# Designing an antibody against a pentapeptide repeat protein

The target is a pentapeptide repeat-containing protein from Sar.

Target sequence: MAEGTFKKVNFKEAVLSKAYAKAADFEGADFSNAVVDRVSFDGSNLKGSIFSNAVLSGTSFVGADLTDSDFTDTYMGEFNLRELCKNPTLKGTNPVTQAPTKESAGCK

Starting antibody Fv, with VH and VL each numbered sequentially: VH: EVQLQESGPSLVKPSQTLSLTCSVTGDTSITQPLNWIRKFPGNKLEYMGYIVILEFPGYNPSLESRISITRDTSKNQYYLQLNSVTTEDTATYFCARKNERNALGYWGQGTTLTVSS VL: QAVVTQESALTTSPGETVTLTCRSSTGASELSFRANWVQEKPDHLFTGLIGGATNRVPGVPARFSGSLIGDKAALTITGAQTEDEAIYFCALRYNYLYVFGGGTKLTVL

Here is the predicted structure of the unmutated complex.
């Protein structure tokens, strides 16, 4: 998955444990209800992506573009949530779900 | 339709380990979390934790040192273990699953545990 | 740790509109997308009513609605019925963790 193009791909309910997804294009991709644990999305384009109810334990978003993403009701540890909330691109509103990005993740 | 049923002992002595089973029918999803919740006397509810995959259960920090949640996908069963119980663990224990609106929409009928010597 | 506060008891009559409220000790911003409503009827019969503060679960009667009013999450029953006599819990979801209120006992006389 690294450096690939996966714009608007439907990953609903997929099992993607430990996938290597660095520097890839996932703009608008839908990971709703997916198991996405221990994945590296570092440096990836995740603009407008959807992670509603996704399992994100151990997943990294360092340097990812999270603009307009949806993180409603995700499952991750407190450390991972704190790291997610530090991402400066965690802003905007998802164009499909209408979720406000920062609020959906539970950041202040 | 999804149905959940808890089973296990009704009485456990202090310092013992509580072990409960949640049996799920009508749903074979492997990506949906199974949640454990308990209700104390006096109407206090406490979320205990969840499991989806064996490697990543999530626990209430207040229980983290004593709790274990596991599953057996071949039997569609989920297990709760709580070590070193005290009388304060006397409660009705429920398993629950989310519905399509992200509410805890499906609950078992509960199993009541008394911790007493 | 967050404390979720609800009315301990409310009384209404058939046909009346009643509103139950839920407040977070951590502030009003913690209610959006986090508030959930669960109904408990006798013999531990639990049913989820509302998720994400406003989203009614399919099969839940239309008289139940969830909203945000001021600094509180609200469950409104428009035209209460005698079968709505129950205990209603508000829960706030933080990541995977739920924090429950003490529950509101609704009596319908």
């Amino acid at each position: 998955m690294a450096e690939g193009t996966f714009k608007k791909v439907n990953f609903k309910e997929a099992v993607l444990s430990k996938a290597y997804a660095k520097a890839a294009d996932f703009e608008g991709a839908d990971f709703s209800n997916a198991v996405v644990d221990r994945v590296s999305f570092d440096g990836s384009n995740l603009k407008g992506s959807i992670f509603s109810n996704a399992v994100l334990s151990g997943t990294s978003f360092v340097g990812a573009d999270l603009t307009d993403s949806d993180f409603t009701d995700t499952y991750m540890g407190e450390f991972n949530l704190r790291e997610l909330c530090k991402n400066p691109t965690l802003k905007g509103t998802n164009p499909v779900t209408q979720a406000p990005t920062k609020e959906s993740a539970g950041c202040k | 339709e999804v149905q959940l049923q808890e089973s296990g002992p009704s009485l456990v002595k202090p310092s013992q380990t509580l072990s409960l089973t949640c049996s799920v029918t009508g749903d074979t999803s492997i990506t949906q979390p199974l949640n454990w919740i308990r209700k104390f006397p006096g109407n206090k509810l406490e979320y205990m934790g969840y499991i989806v995959i064996l490697e990543f259960p999530g626990y209430n920090p207040s229980l983290e040192s004593r709790i274990s949640i596991t599953r057996d996908t071949s039997k569609n069963q989920y297990y709760l273990q709580l070590n070193s119980v005290t009388t304060e663990d006397t409660a009705t224990y429920f398993c629950a699953r989310k519905n399509e609106r992200n509410a805890l929409g499906y609950w078992g009928q509960g199993t009541t545990l008394t911790v007493s010597s | 740790q967050a404390v979720v506060t609800q009315e301990s008891a409310l009384t209404t009559s058939p046909g009346e509109t009643v509103t139950l409220t839920c407040r977070s000790s951590t502030g009003a911003s913690e209610l959006s997308f986090r508030a959930n409503w669960v109904q408990e009827k006798p013999d531990h019969l639990f049913t989820g009513l509302i998720g994400g503060a406003t989203n009614r679960v399919p099969g839940v009667p239309a008289r139940f609605s969830g909203s945000l009013i001021g600094d509180k999450a609200a469950l409104t029953i428009t035209g209460a019925q005698t079968e709505d006599e129950a205990i209603y819990f508000c829960a706030l979801r933080y990541n995977y963790l739920y924090v429950f209120g003490g529950g509101t006992k609704l009596t319908v006389l």

All structures and binding effects here are computed predictions, not experimental measurements.

## Step 1

What happens if VH Thr31 goes to Asn, VH Glu55 to Asp and VL Tyr96 to Ser?

Prediction: Binding is greatly reduced, and the starting design remains the running best. VH Thr31 originally rests on target Val35 and VL Tyr96 on target Tyr75, while VH Glu55 only grazes target Arg38. The variant has no reliable pose, so its contacts cannot tell us which mutation matters.

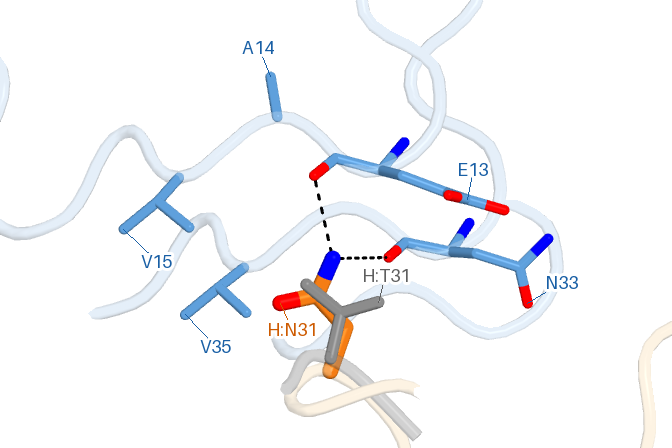
VH Thr31 to Asn near target Glu13, Asn33 and Val35, with the old side chain gray, the new one orange and the target blue. In every panel, a dashed line is a polar contact in that particular model; some don't hold up in repeat predictions, and the text doesn't count them.

## Step 2

What about three glycines: VH Leu54 to Gly, VH Glu55 to Gly and VL Ser29 to Gly?

Prediction: Affinity falls, so the starting design stays. The old side chains make little or no contact, and of the glycines only VH Gly54 brushes the target. Yet VH Ile53 leaves target Asp37, and VL Arg93 loses a hydrogen bond to target Tyr75. Adjacent glycines may make CDR-H2 too flexible.

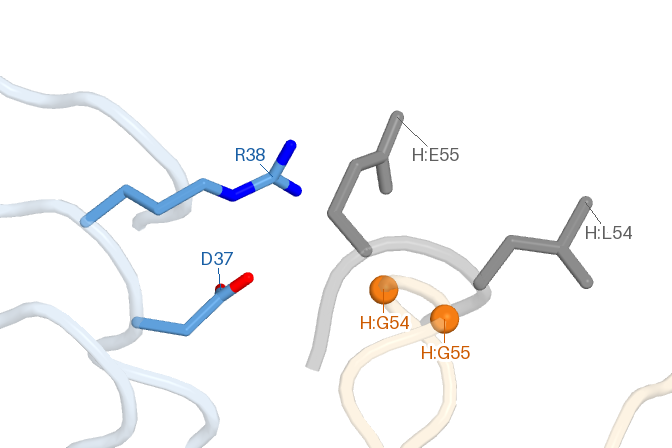
VH Leu54 to Gly and Glu55 to Gly near target Asp37 and Arg38, with the old binder overlaid on the new pose.

## Step 3

How does CDR-H3 respond to VH Lys98 to Val and VH Asn102 to Ser?

Prediction: Binding is much weaker, and both mutations are dropped. VH Lys98 forms a salt bridge with target Asp73 and hydrogen bonds with target Asn53 and Tyr75; VH Asn102 also bonds to that asparagine. No dependable complex emerges, plausibly because valine offers no charge and serine has less reach.

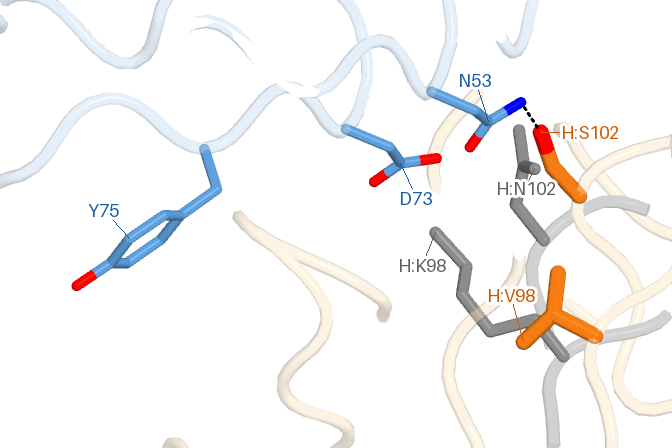
VH Lys98 to Val and Asn102 to Ser beside target Asn53, Asp73 and Tyr75.

## Step 4

Where do VL Phe33 to Tyr, VL Arg34 to His and VL Tyr96 to Ser take us?

Prediction: Affinity rises sharply, and this becomes the running best. VL Phe33 packs on target Pro100, whereas tyrosine also covers target Thr72 and Ser104. VL Arg34 scarcely reaches target Gly106, but histidine nestles against target Thr72 and Ser104, hydrogen bonding to Asp73 and the backbone of Glu103 and Ser104. VL Ser96 still touches target Tyr75 and adds backbone bonds to target Thr74 and Met76.

These gains seem to outweigh contacts lost by VL Arg93 and Asn95, though no single mutation can take the credit. VL Tyr96 to Ser also appeared in step 1, so its companions matter.

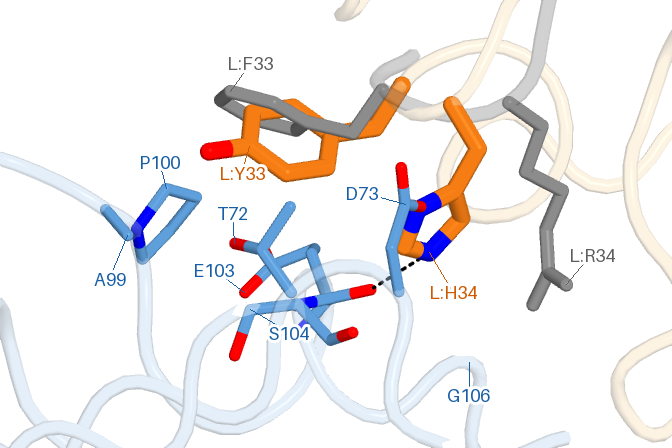
VL Phe33 to Tyr and Arg34 to His among target Thr72, Asp73, Pro100, Glu103 and Ser104.

## Step 5

What follows from VH Ile53 to Phe, VL Tyr33 to Ser and VL Tyr98 to Met?

Prediction: The variant comes out far behind, without a convincing pose, and is set aside. VH Ile53 lies against target Val35 and Asp37, while VL Tyr98 only skims target Asp73. Serine probably cannot replace the broad surface that VL Tyr33 lays across target Thr72, Pro100 and Ser104.

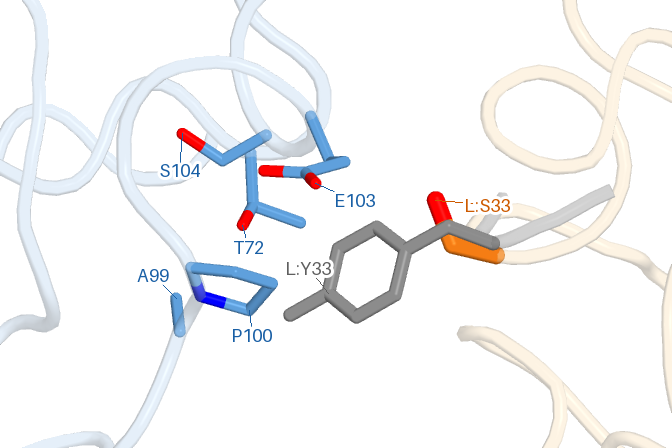
VL Tyr33 to Ser near target Thr72, Pro100 and Ser104.

## Step 6

How do VH Tyr50 to Thr and VL Arg93 to Gln fare?

Prediction: Affinity drops steeply, so step 4 stands. VH Tyr50 packs on target Tyr75, and VL Arg93 pairs with target Asp73 while bonding to the backbone there and at Thr74. The new pose is uncertain, but losing both a ring and a positive charge could undermine this patch.

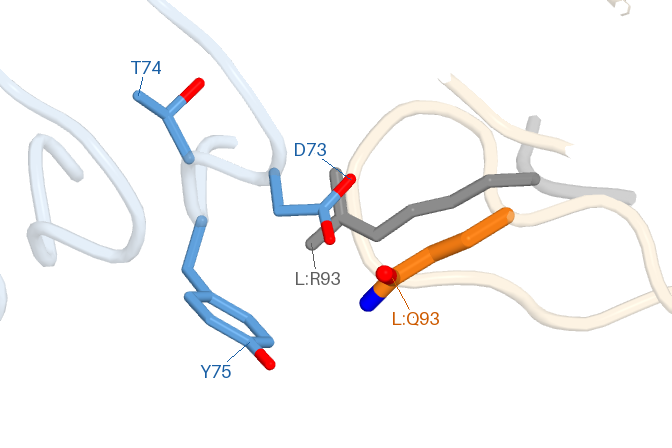
VL Arg93 to Gln near target Asp73, Thr74 and Tyr75, with the variant overlaid on the earlier pose.

## Step 7

And if CDR-L3 takes VL Arg93 to Phe and VL Asn95 to Ser?

Prediction: Binding is reduced, and neither mutation is kept. VL Phe93 packs on target Asp73 and Tyr75 but cannot make arginine's salt bridge or side-chain hydrogen bonds. VL Ser95 only brushes target Glu78, where asparagine packed. Nonpolar bulk seems a poor exchange beside an acidic residue.

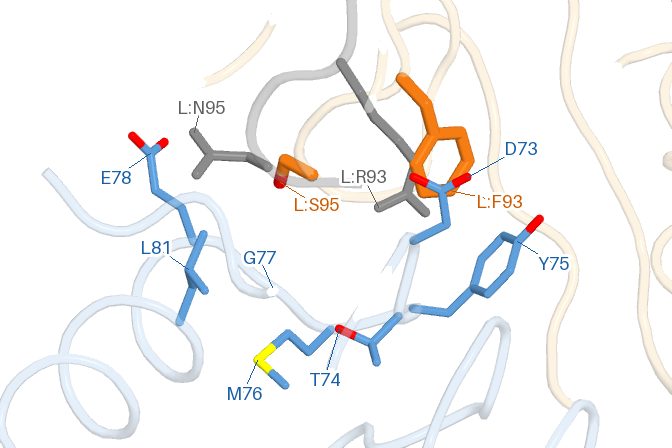
VL Arg93 to Phe and Asn95 to Ser along target Asp73 to Glu78.

## Step 8

What do you expect from VH Glu55 to His, VH Phe56 to Asp and VL His34 to Tyr?

Prediction: Binding is far weaker, leaving the running best in place. VH His55, unlike the glutamate, engages target Val55, Ser57 and Tyr75. However, VH Asp56 gives up phenylalanine's packing on target Asp37, Arg38 and Ser57, perhaps repelled by that aspartate. VL Tyr34 touches target Asp73 but lacks histidine's hydrogen bond to it.

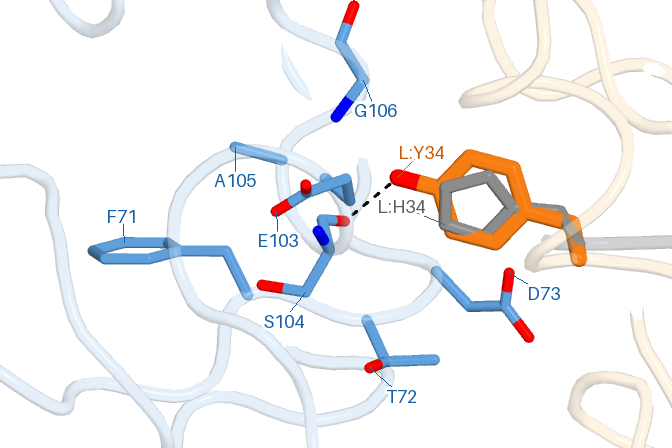
VL His34 to Tyr near target Thr72, Asp73, Ser104 and Gly106.

## Step 9

What is the effect of VL Tyr33 to Pro, VL Arg93 to Tyr and VL Tyr98 to Phe?

Prediction: Affinity falls heavily, and all three are discarded. With no trustworthy pose, we can only reason from what is removed: the ring over target Pro100 and the charge facing target Asp73. VL Tyr98 has little contact to lose.

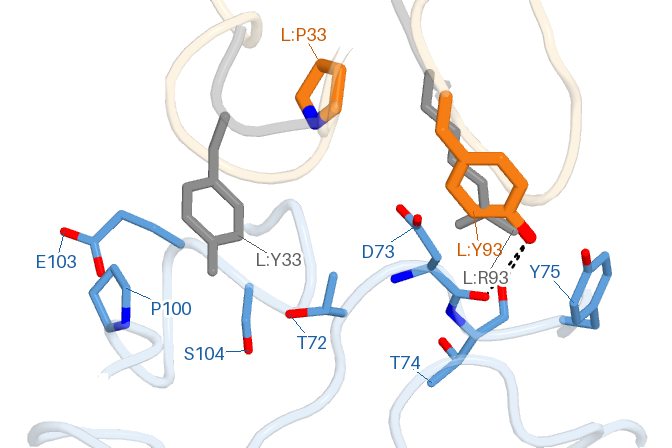
VL Tyr33 to Pro and Arg93 to Tyr near target Asp73, Tyr75 and Pro100.

## Step 10

Suppose VH Tyr50 goes to Trp, VL Ser96 to Glu and VL Tyr98 to Asp: what then?

Prediction: The design lands well behind step 4, which stays, and its placement is unresolved. VH Tyr50 and VL Ser96 both touch target Tyr75, where larger side chains may crowd each other. The two new acids could also be repelled by target Asp73.

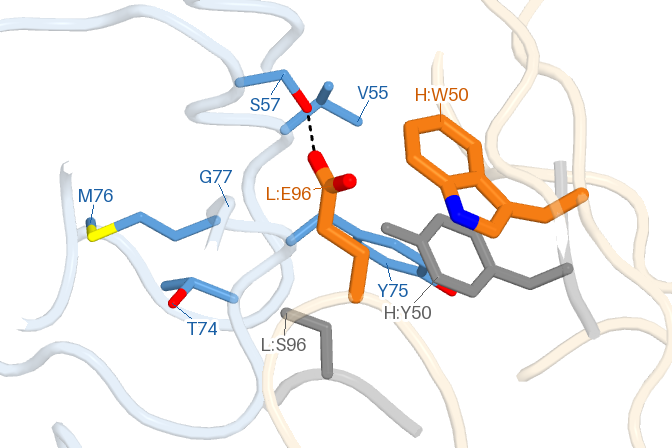
VH Tyr50 to Trp and VL Ser96 to Glu around target Thr74, Tyr75 and Met76.

## Step 11

What comes of VH Thr31 to Phe, VL His34 to Tyr and VL Asn95 to Lys?

Prediction: Binding is severely reduced, and nothing carries forward. VH Thr31 fits against target Glu13 and Val35 and bonds to the backbone of Asn33. VL His34 bonds to target Asp73, and VL Asn95 touches target Glu78. All three replacements are larger and may fit poorly, but no clear pose supports that explanation.

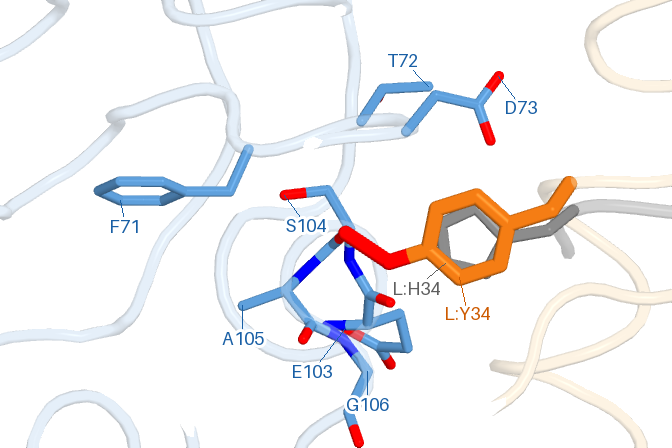
VL His34 to Tyr beside target Thr72, Asp73, Glu103 and Ser104.

## Step 12

How about VH Thr31 to Arg, VL Glu30 to Thr and VL His34 to Tyr?

Prediction: Affinity is much lower, so step 4 holds. VH Arg31 adds contact with target Val15 and shifts threonine's backbone bond from target Asn33 to Glu13. VL Thr30 loses glutamate's packing on target Glu103 and Cys107. VL Tyr34 bonds to the backbone of target Asp73 instead of its side chain, and VL Tyr33 leaves target Thr72 and Ser104. The larger ring may disturb CDR-L1, consistent with steps 8 and 11.

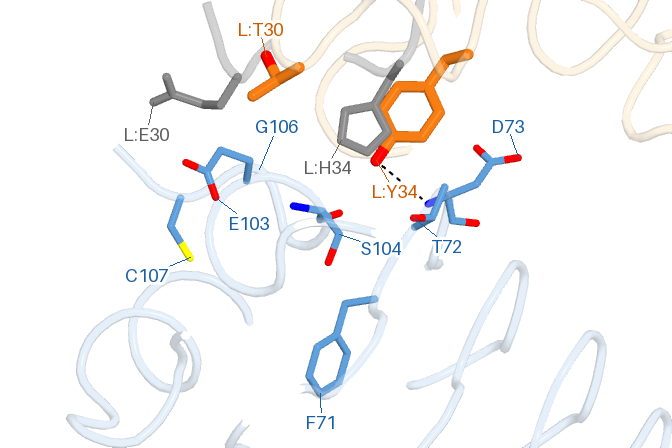
VL Glu30 to Thr and His34 to Tyr near target Asp73, Glu103, Ser104 and Cys107.

## Step 13

What happens with VH Pro33 to Ala and VH Val52 to Ile?

Prediction: Binding is improved, giving a new running best. VH Ala33 largely gives up proline's contact with target Tyr75, while VH Ile52 keeps valine's contact with target Val55 and extends to that tyrosine. One side chain may be making room for the other.

Nearby, VH Ser29 gains a hydrogen bond to target Glu13, and VH Gln32 meets target Asn33. VH Phe56 trades target Arg38 and Ser57 for Val35, and VH Ile53 leaves target Asp37.

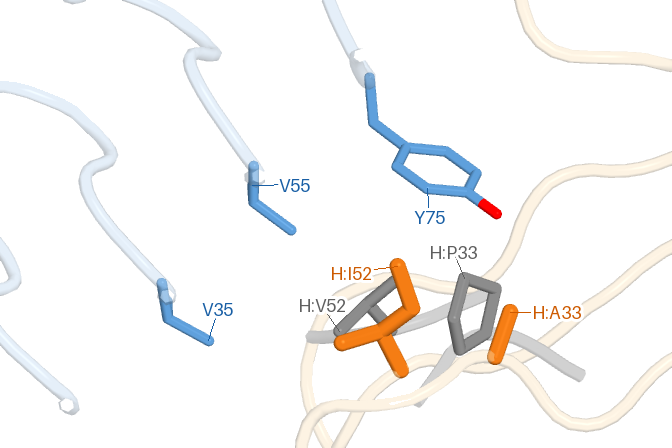
VH Pro33 to Ala and Val52 to Ile beside target Val35, Val55 and Tyr75.

## Step 14

Where do VH Tyr50 to Pro, VH Ile52 to Gly and VL Tyr33 to Gly leave us?

Prediction: This design trails by a wide margin, and step 13 stands. The mutations strip away side chains covering target Val55, Tyr75 and Pro100. So much lost packing could explain why no credible pose is found.

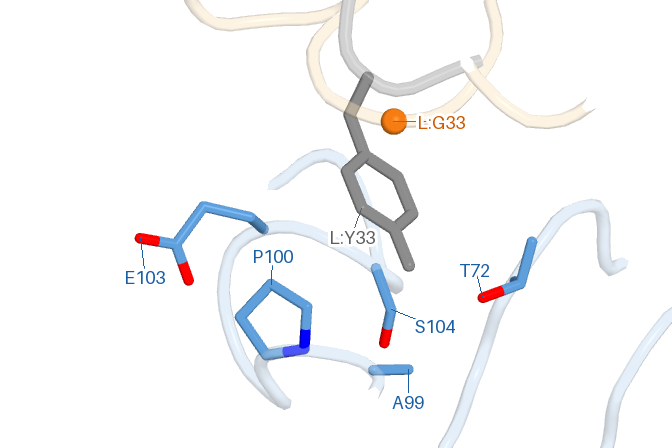
VL Tyr33 to Gly near target Thr72, Pro100 and Ser104, with the variant overlaid on the earlier pose.

## Step 15

How do VH Ile53 to Leu, VH Phe56 to Leu and VL Asn95 to Arg compare?

Prediction: Binding is weaker, and the mutations are not retained. VH Leu53 keeps target Val35 and adds Val15. VL Arg95 replaces asparagine's hydrogen bond and packing at target Glu78 with a salt bridge. But VH Leu56 makes only glancing contact where phenylalanine covered target Val35, Asp37 and Val55, a loss that may outweigh those gains.

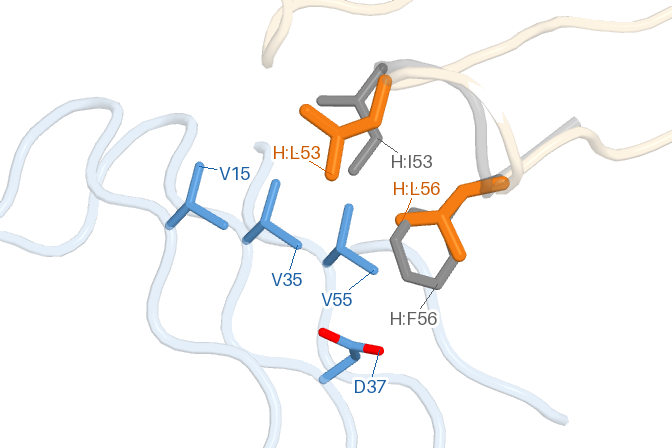
VH Ile53 to Leu and Phe56 to Leu against target Val15, Val35, Asp37 and Val55.

## Step 16

What do VH Ser29 to Gln, VH Tyr50 to Phe and VL Glu30 to Tyr bring?

Prediction: Affinity falls markedly, so the running best stays. VH Gln29 loses serine's hydrogen bond to target Glu13. Yet VH Phe50 still packs on target Tyr75, VL Tyr30 keeps target Gly106 and Lys108, and VL Arg93 regains a salt bridge with target Asp73. The contacts do not explain so large a drop.

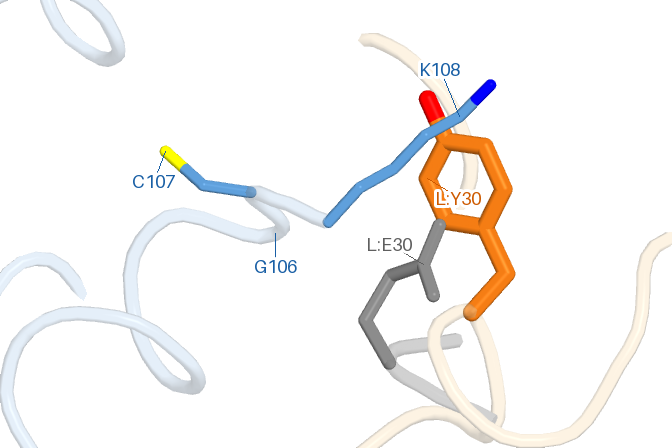
VL Glu30 to Tyr beside target Gly106, Cys107 and Lys108.

## Step 17

What results from VH Ile30 to Thr and VL Asn95 to Gly?

Prediction: Binding is substantially reduced, and both are left out. Neither residue at VH position 30 steadily touches the target. VL Gly95 loses asparagine's hydrogen bond and packing with target Glu78 and may loosen CDR-L3, although an indirect effect from VH remains possible.

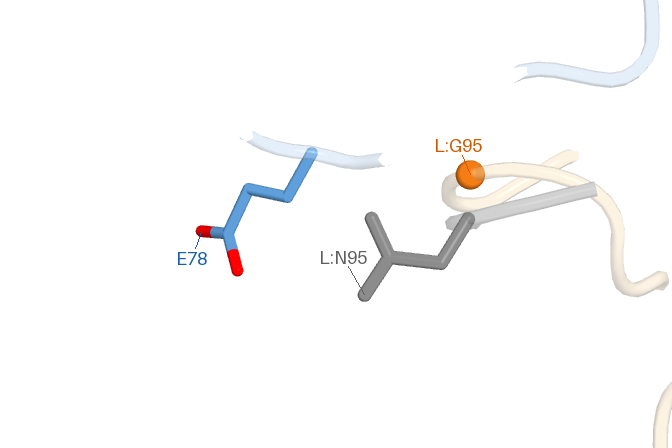
VL Asn95 to Gly near target Glu78.

## What the predictions favor

The overall best comes from step 13, with a confidently modelled interface and far stronger predicted binding than the start. It carries VH Pro33 to Ala, VH Val52 to Ile, VL Phe33 to Tyr, VL Arg34 to His and VL Tyr96 to Ser.

Final sequence: VH: EVQLQESGPSLVKPSQTLSLTCSVTGDTSITQALNWIRKFPGNKLEYMGYIIILEFPGYNPSLESRISITRDTSKNQYYLQLNSVTTEDTATYFCARKNERNALGYWGQGTTLTVSS VL: QAVVTQESALTTSPGETVTLTCRSSTGASELSYHANWVQEKPDHLFTGLIGGATNRVPGVPARFSGSLIGDKAALTITGAQTEDEAIYFCALRYNSLYVFGGGTKLTVL

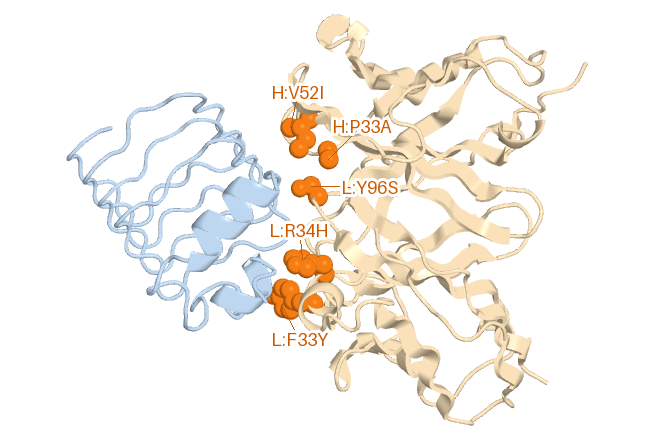
The final complex, with the target pale blue, the binder pale orange and side chains changed from the start as orange spheres.

Because mutations came in groups, these preferences are inferences. Around target Asp73, the predictions favor positive charges and hydrogen-bond donors: VH Lys98, VL Arg93 and VL His34. Small polar side chains suit the other polar sites, with VH Asn102 at target Asn53, VL Asn95 at target Glu78, and VH Ser29 and Thr31 near target Glu13.

Target Tyr75 is best served by aromatic VH Tyr50, branched VH Ile52 and small VL Ser96. The patch around target Val35 and Val55 suits hydrophobic VH Ile53 and Phe56, while target Pro100 calls for a ring such as VL Tyr33.

The predictions argue against removing those rings, neutralizing the charges near target Asp73 or adding acids there, putting tyrosine at VL position 34, and introducing glycines into the contact loops.